Minibinder substitutions against the ASP external chaperone

The target was the ASP external chaperone from Aeromonas sobria. Its site comprised a strand surface and neighbouring loops, including a stretch near the end of the chain.

Target sequence: QESVTMDGKQYSTIEVNGQTYLIPDNGSKKRVARSLDSKVPQQTLRRGDVLMQGAASPELTVSGTLLVEADDASAKALATRHGLNFKQSSGGIALLEAKPGTDLNAIATKLKSEGVNVQIELSGAEQQPK

Starting sequence of the 72-residue minibinder: QRRNYRYASRINIYPGFGDKLVIHLDLYDVNDPSILSDLLIVVSKSVLKSYSYEEVLQYLIDNGYIKDPEEQ

Computed backbone of the complex, before any changes:
Amino acid sequence: QESVTMDGKQYSTIEVNGQTYLIPDNGSKKRVARSLDSKVPQQTLRRGDVLMQGAASPELTVSGTLLVEADDASAKALATRHGLNFKQSSGGIALLEAKPGTDLNAIATKLKSEGVNVQIELSGAEQQPK
Amino acid sequence: QRRNYRYASRINIYPGFGDKLVIHLDLYDVNDPSILSDLLIVVSKSVLKSYSYEEVLQYLIDNGYIKDPEEQ
């Protein structure tokens, strides 16, 4: 959990799905080091958090959904055991929703330790409806 | 029963599930964009040559999951 400097700005980082993302800083706070606030060692990944793959990359939002490889029955059992809401499933994949405030990285780590293939959903920019 | 009465506002593609390609769609109705839904689609990776946005988009259109945004 380190900071990186891009375009003269320092960004905190976080690991999600095995990849490193930047935590965006509002443009009005250029060059002011916010690493103490953004780099809190136990910072959680929560529903609504915003990430970037790079300073010029589009923002991604943590939707609060986890994708797990499990059949319906197993997915419902996982949801109950981990305090998640079962949303839907298809083809051996299920969508499980975390409650607001849940650390999604912590839950994903727990699921992986149980042998579950899991990914945290990161939602990109929405195309505008007509 | 095709579901081509909806446009996709977001197509999330997850190729990290072994031989499965997982697609999670956010959808809106052709006639009323305030009518929203979502759809989880799981297919074998073998049905596509790539997981590019364009290849997946064409697959979804061809199989009636979404309406082609270029079609009138």

All structures and outcomes here are computational predictions, and none was measured.

In the starting model, binder Y14, F17, V22, H24, L40 and V42 covered a hydrophobic patch formed by target L67, I93 and L95. Binder S9 and R10 ran alongside the target's S123 to Q127 loop. Each trial made substitutions in the reference, meaning the best binder so far, and was compared with it.

In trial 1, D38E with Y53D was expected to hurt. On binder strand 3, E38 traded a hydrogen bond to target Q88 for a salt bridge with K87, while helix position 53 lost its hydrogen bond to target Q127. The trial did not separate the two effects.

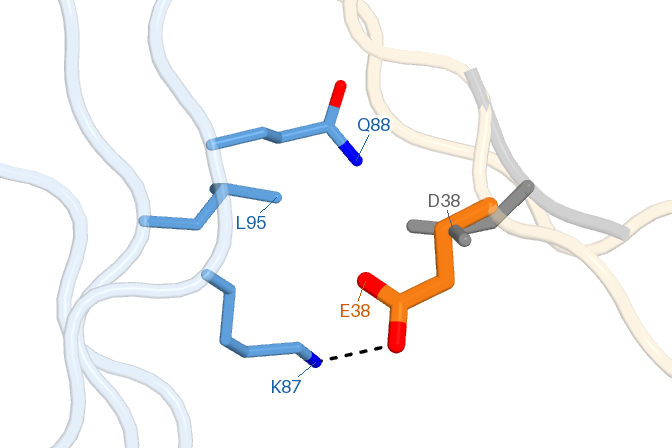
D38E is shown near target K87, Q88 and L95, with the old side chain gray, the new one orange and target residues blue. Dashes in these pictures mark polar contacts in a single prediction; the description keeps to bonds found in a majority of the models.

Trial 2, Y14K, was expected to make little difference. The tyrosine on strand 1 had rested against target L67 and hydrogen bonded to E121. Lysine reached both and formed a salt bridge with E121, so its long, charged side chain plausibly filled both roles.

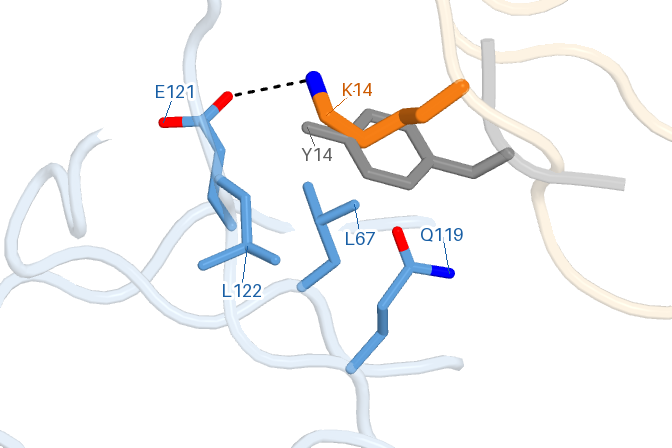
Y14K is shown with target L67, Q119, E121 and L122.

Trial 3 paired F17R with G18N and was expected to hurt greatly. The binder's loop phenylalanine had lain across target L67, E69, I93, N117 and Q119, whereas arginine reached only E69, forming a salt bridge. Binder N18 made no lasting contact. Lost hydrophobic cover was a likely cause, though replacing glycine may also have strained the loop.

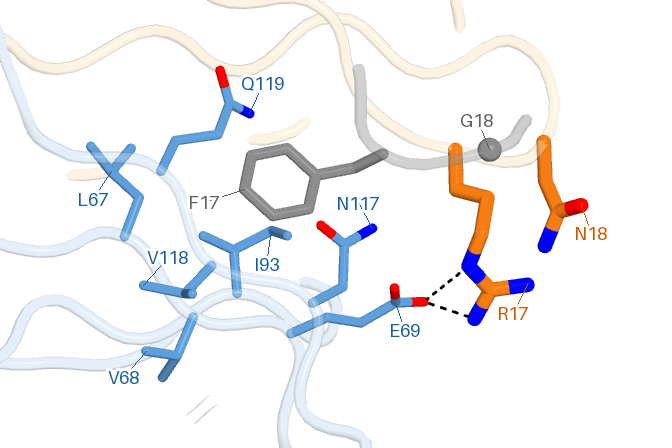
F17R and G18N are shown with target L67, E69, I93, N117 and Q119.

For S9K with D29P, trial 4, no real change was expected. K9 on strand 1 kept the backbone hydrogen bond to target Q127 and added a salt bridge with E126, which binder R10 stopped touching. Position 29 on strand 2 had no stable target contact in either form.

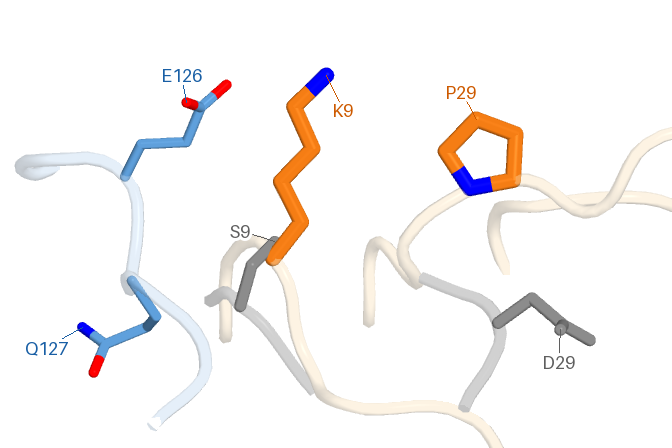
S9K and D29P are shown with target E126 and Q127.

P33L, in trial 5, was expected to be neutral. Leucine leaned on target P129 from a binder loop just as proline had, suggesting that either nonpolar side chain served.

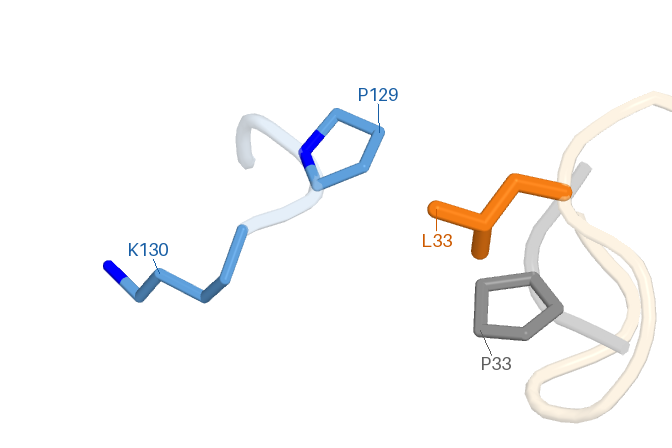
P33L is shown with target P129 and K130.

Trial 6 combined K20S, Y28Q, L40I and V42S, a set expected to hurt severely. On strand 2, S20 lost the salt bridge to target E69 and the contacts with G91 and I93, and Q28 let go of target P129. On strand 3, I40 and S42 gave up much of the packing along target Q88 to G91, and the binder shifted. No single substitution could be blamed.

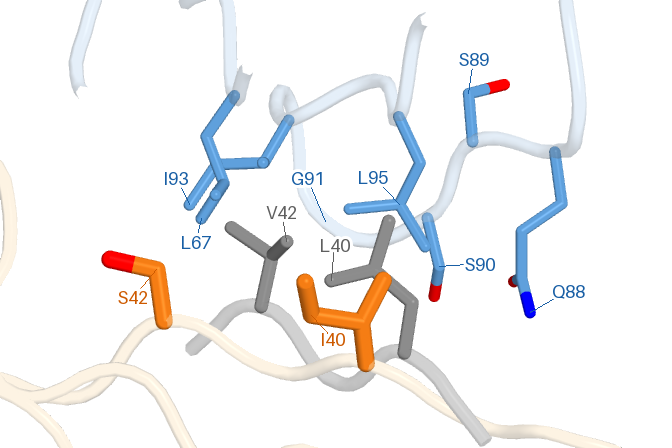
L40I and V42S are shown with target L67, Q88 to G91, I93 and L95.

In trial 7, G16D with L39E was expected to help, and both entered the reference. Before and after, binder loop position 16 only grazed target N117 and Q119, as position 39 on strand 3 did target Q88. Binder N12 gained a hydrogen bond to target E121, but the contacts offered little other explanation.

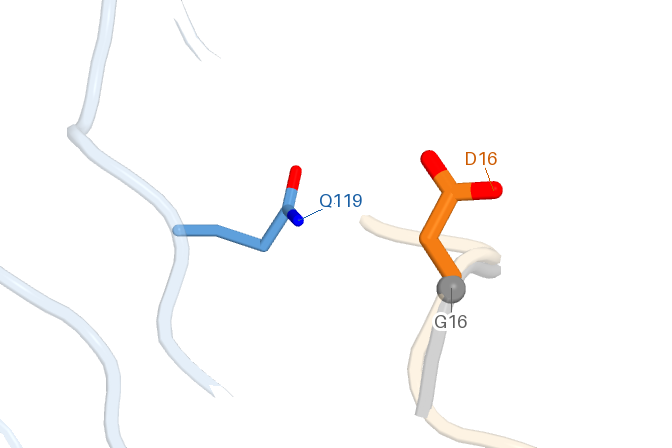
G16D is shown with target Q119.

Together, N12H, F17Q, K20M and V22M were expected to hurt greatly in trial 8. The original residues had supplied a hydrogen bond to target E121, a salt bridge to E69 and packing over L67 and I93. The variant could not be placed reliably on the target, so its new contacts were unknown.

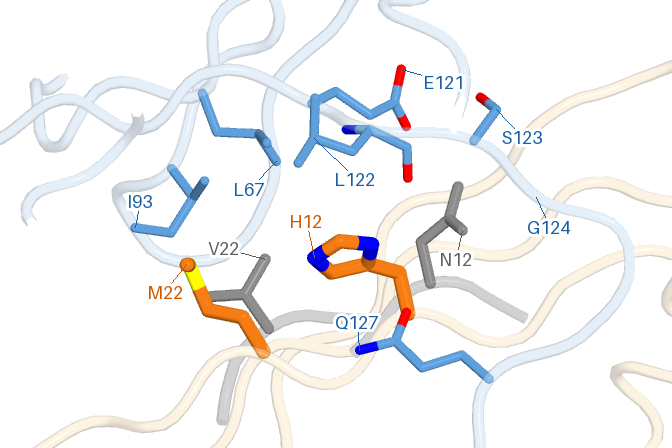
N12H and V22M are shown with target L67, I93, E121 to G124 and Q127.

Trial 9 made A8P, Y14F, V22A and D38E, which were expected to help, and all four were carried forward. Binder F14 stayed against target L67 and E121 without the hydroxyl's hydrogen bond, and the smaller A22 still met target I93. E38 again exchanged target Q88 for a salt bridge with K87, while position 8 still only brushed target Q127. Binder F17 and L40 also reached target V68 and A94, respectively, perhaps reflecting a closer fit. The credit belonged to the group.

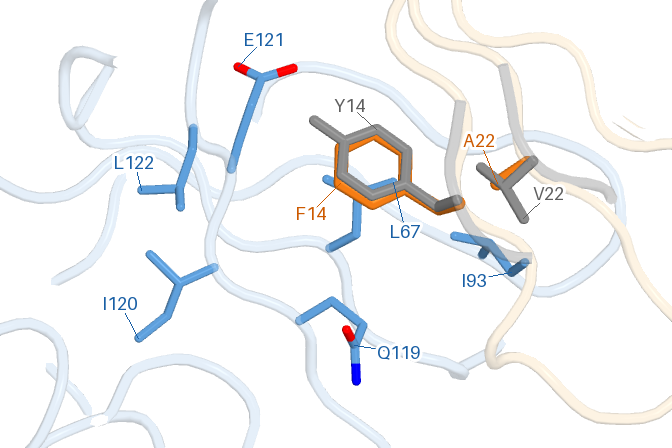
Y14F and V22A are shown with target L67, I93 and Q119 to L122.

Trial 10, the reversal F14Y, was expected neither to help nor to hurt, so F14 stayed. The hydrogen bond to target E121 returned and the ring kept its packing. This suggested that the hydroxyl mattered little and that the preceding gain came from the other substitutions.

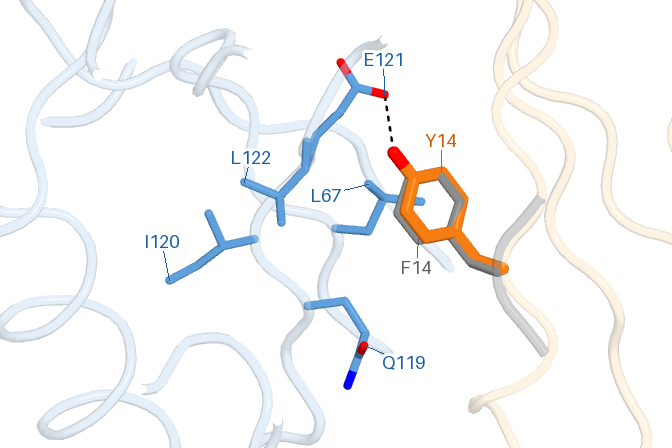
F14Y is shown with target L67 and Q119 to L122.

L40N with V42H, trial 11, was expected to hurt badly. Binder L40 had spanned target Q88 to S90 and I93 to L95, with V42 next to target S90, G91 and I93. No dependable arrangement of the new complex emerged. A polar amide at position 40 probably suited that largely nonpolar spot poorly.

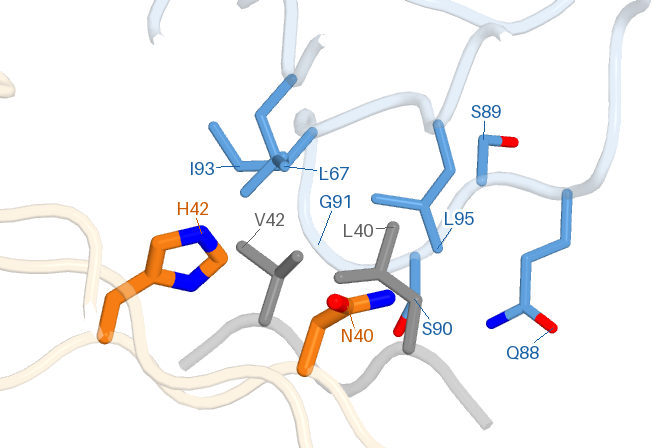
L40N and V42H are shown with target L67, Q88 to G91, I93 and L95.

Trial 12 took V42H alone, with little effect expected, and the reference kept valine. Histidine left target I93 but stayed against S90 and G91 and hydrogen bonded to S90. That pointed to L40N, alone or in combination, as the source of the previous loss.

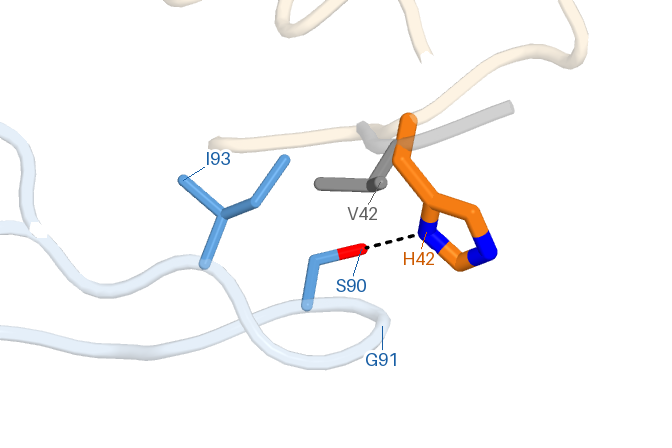
V42H is shown with target S90, G91 and I93.

In trial 13, I11Y, F17N, E39A and Y53R were expected to hurt greatly. Binder N17 touched target I93 and hydrogen bonded to Q119 but lost the ring's reach over L67, V68, E69 and N117. Y11 gained contact with target Q127, R53 kept a hydrogen bond to it, and A39 remained at the fringe of target Q88. Removing F17 was the likeliest cause, though it was not isolated.

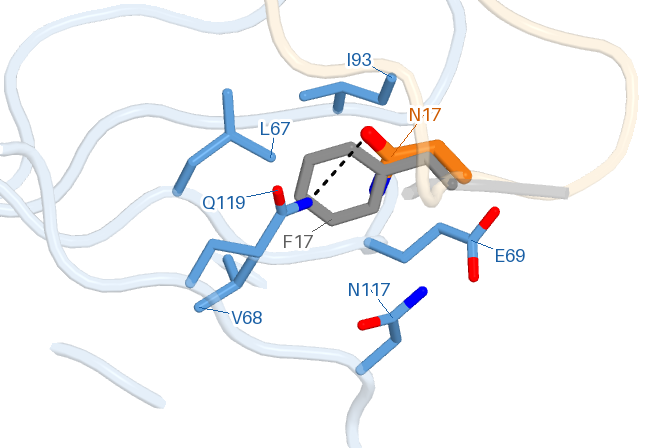
F17N is shown with target L67, V68, E69, I93, N117 and Q119.

By itself, Y53R was expected to help slightly in trial 14, and it joined the reference. Tyrosine's hydrogen bond to target Q127 gave way to a glancing contact, so the interface did not account for the small gain.

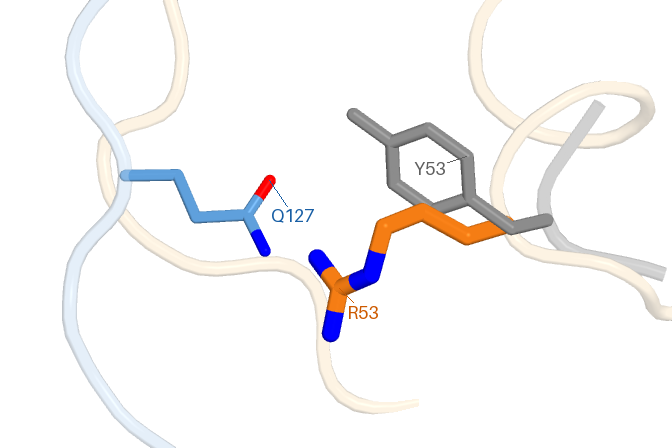
Y53R is shown with target Q127.

Trial 15 applied S9K alone, which was expected to hurt. Like serine, lysine lay against target E126 and kept the backbone bond to Q127, but the salt bridge of trial 4 was absent. Binder L40 also lost target A94. These small changes left the cause unclear.

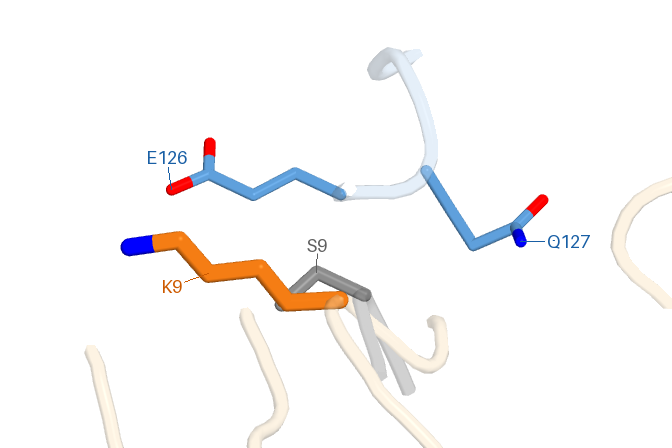
S9K is shown with target E126 and Q127.

The set R3Y, S9K, F14N and I41V was expected to hurt in trial 16. Binder positions 3 and 41 had no persistent target contact before or after, and K9 kept serine's contacts. N14 held on to target L67 but lost E121. Since S9K alone had been unfavourable, the loss could not be assigned to the missing ring.

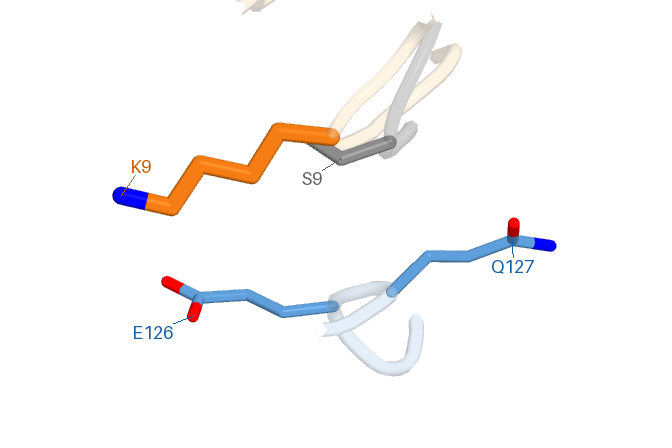
S9K is shown beside target E126 and Q127.

Trial 17 brought together Y7P, N12Q, D16N and F17K, which were expected to hurt severely. Binder K17 retained only target N117, and N16 moved from that residue's backbone to target E69 and I93. Q12 swapped hydrogen bonds to target E121 and S123 for one to the L122 backbone, while P7 merely skimmed target E126 and Q128. The binder shifted and lost its backbone pairing with target Q127, consistent with F17 having acted as an anchor.

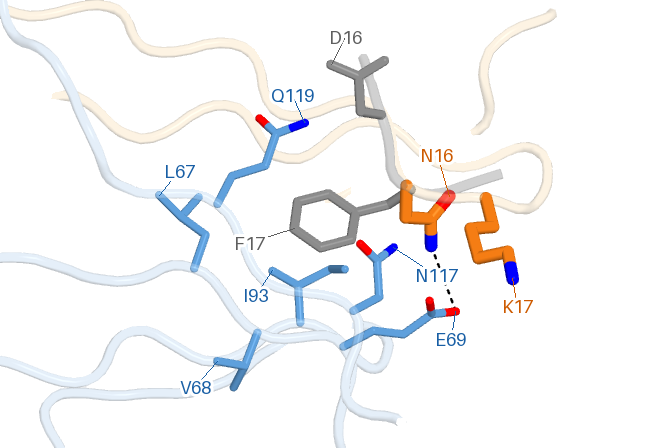
F17K and D16N are shown with target L67, V68, E69, I93, N117 and Q119.

No appreciable change was expected from R53N in trial 18, and arginine stayed. Asparagine lost the faint contact with target Q127, suggesting that this helix position did not need to touch the target.

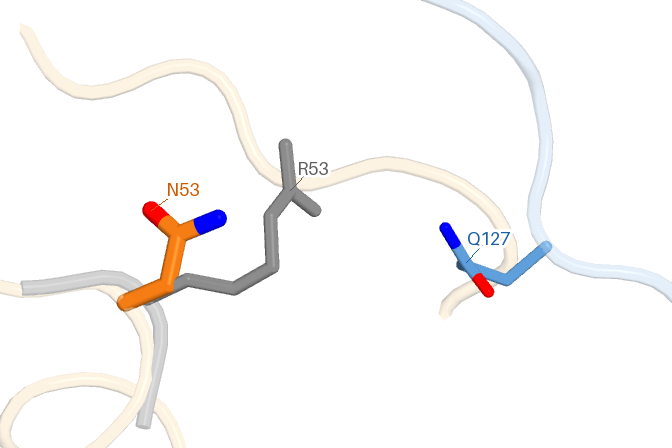
R53N is shown with target Q127.

In trial 19, E39N was expected to hurt. Both side chains only grazed target Q88, so direct contacts did not explain the result. Elsewhere, binder R10 moved from target G124 and E126 to a salt bridge with E121, and binder K20 left target I93.

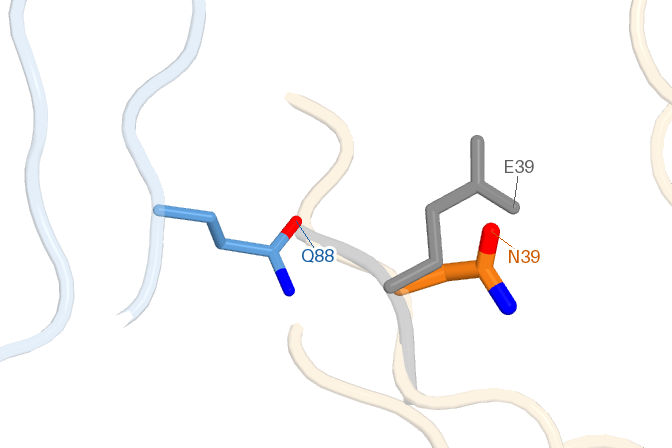
E39N is shown with target Q88.

The best design overall came from trial 14 and carried A8P, Y14F, G16D, V22A, D38E, L39E and Y53R. It ranked far above the start, and its interface was predicted with confidence.

Final sequence: QRRNYRYPSRINIFPDFGDKLAIHLDLYDVNDPSILSEELIVVSKSVLKSYSREEVLQYLIDNGYIKDPEEQ

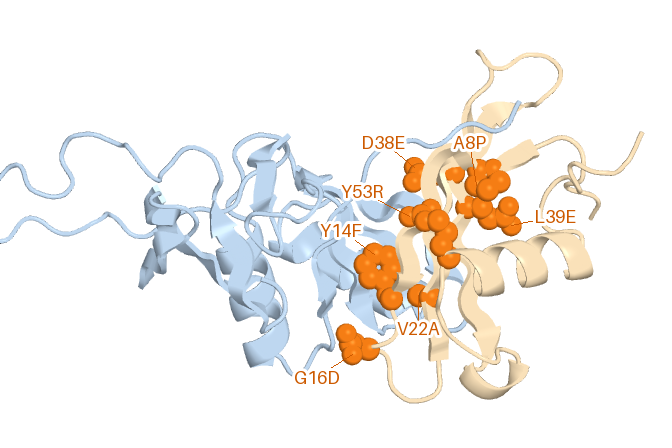
The whole final complex is shown with the target pale blue, the binder pale orange and side chains that differ from the start as orange spheres.

The predictions favored hydrophobic cover over target L67, I93 and L95, carried chiefly by binder F17 and L40. Every variant with a polar or charged residue at either position fared far worse, although each also held other substitutions. Nearby binder positions were more tolerant: 14 accepted phenylalanine, tyrosine or lysine, 22 valine or alanine, and 42 valine or histidine.

Around that core, the favored design paired the backbone of binder S9 with target Q127, hydrogen bonded binder N12 and H24 to target E121, and set binder R10 and E38 against the opposite charges of target E126 and K87. The predictions also preferred serine to lysine at binder position 9, glutamate to asparagine at 39 and, slightly, arginine to tyrosine at 53. Above all, they argued against giving up the central nonpolar packing for a new salt bridge or hydrogen bond.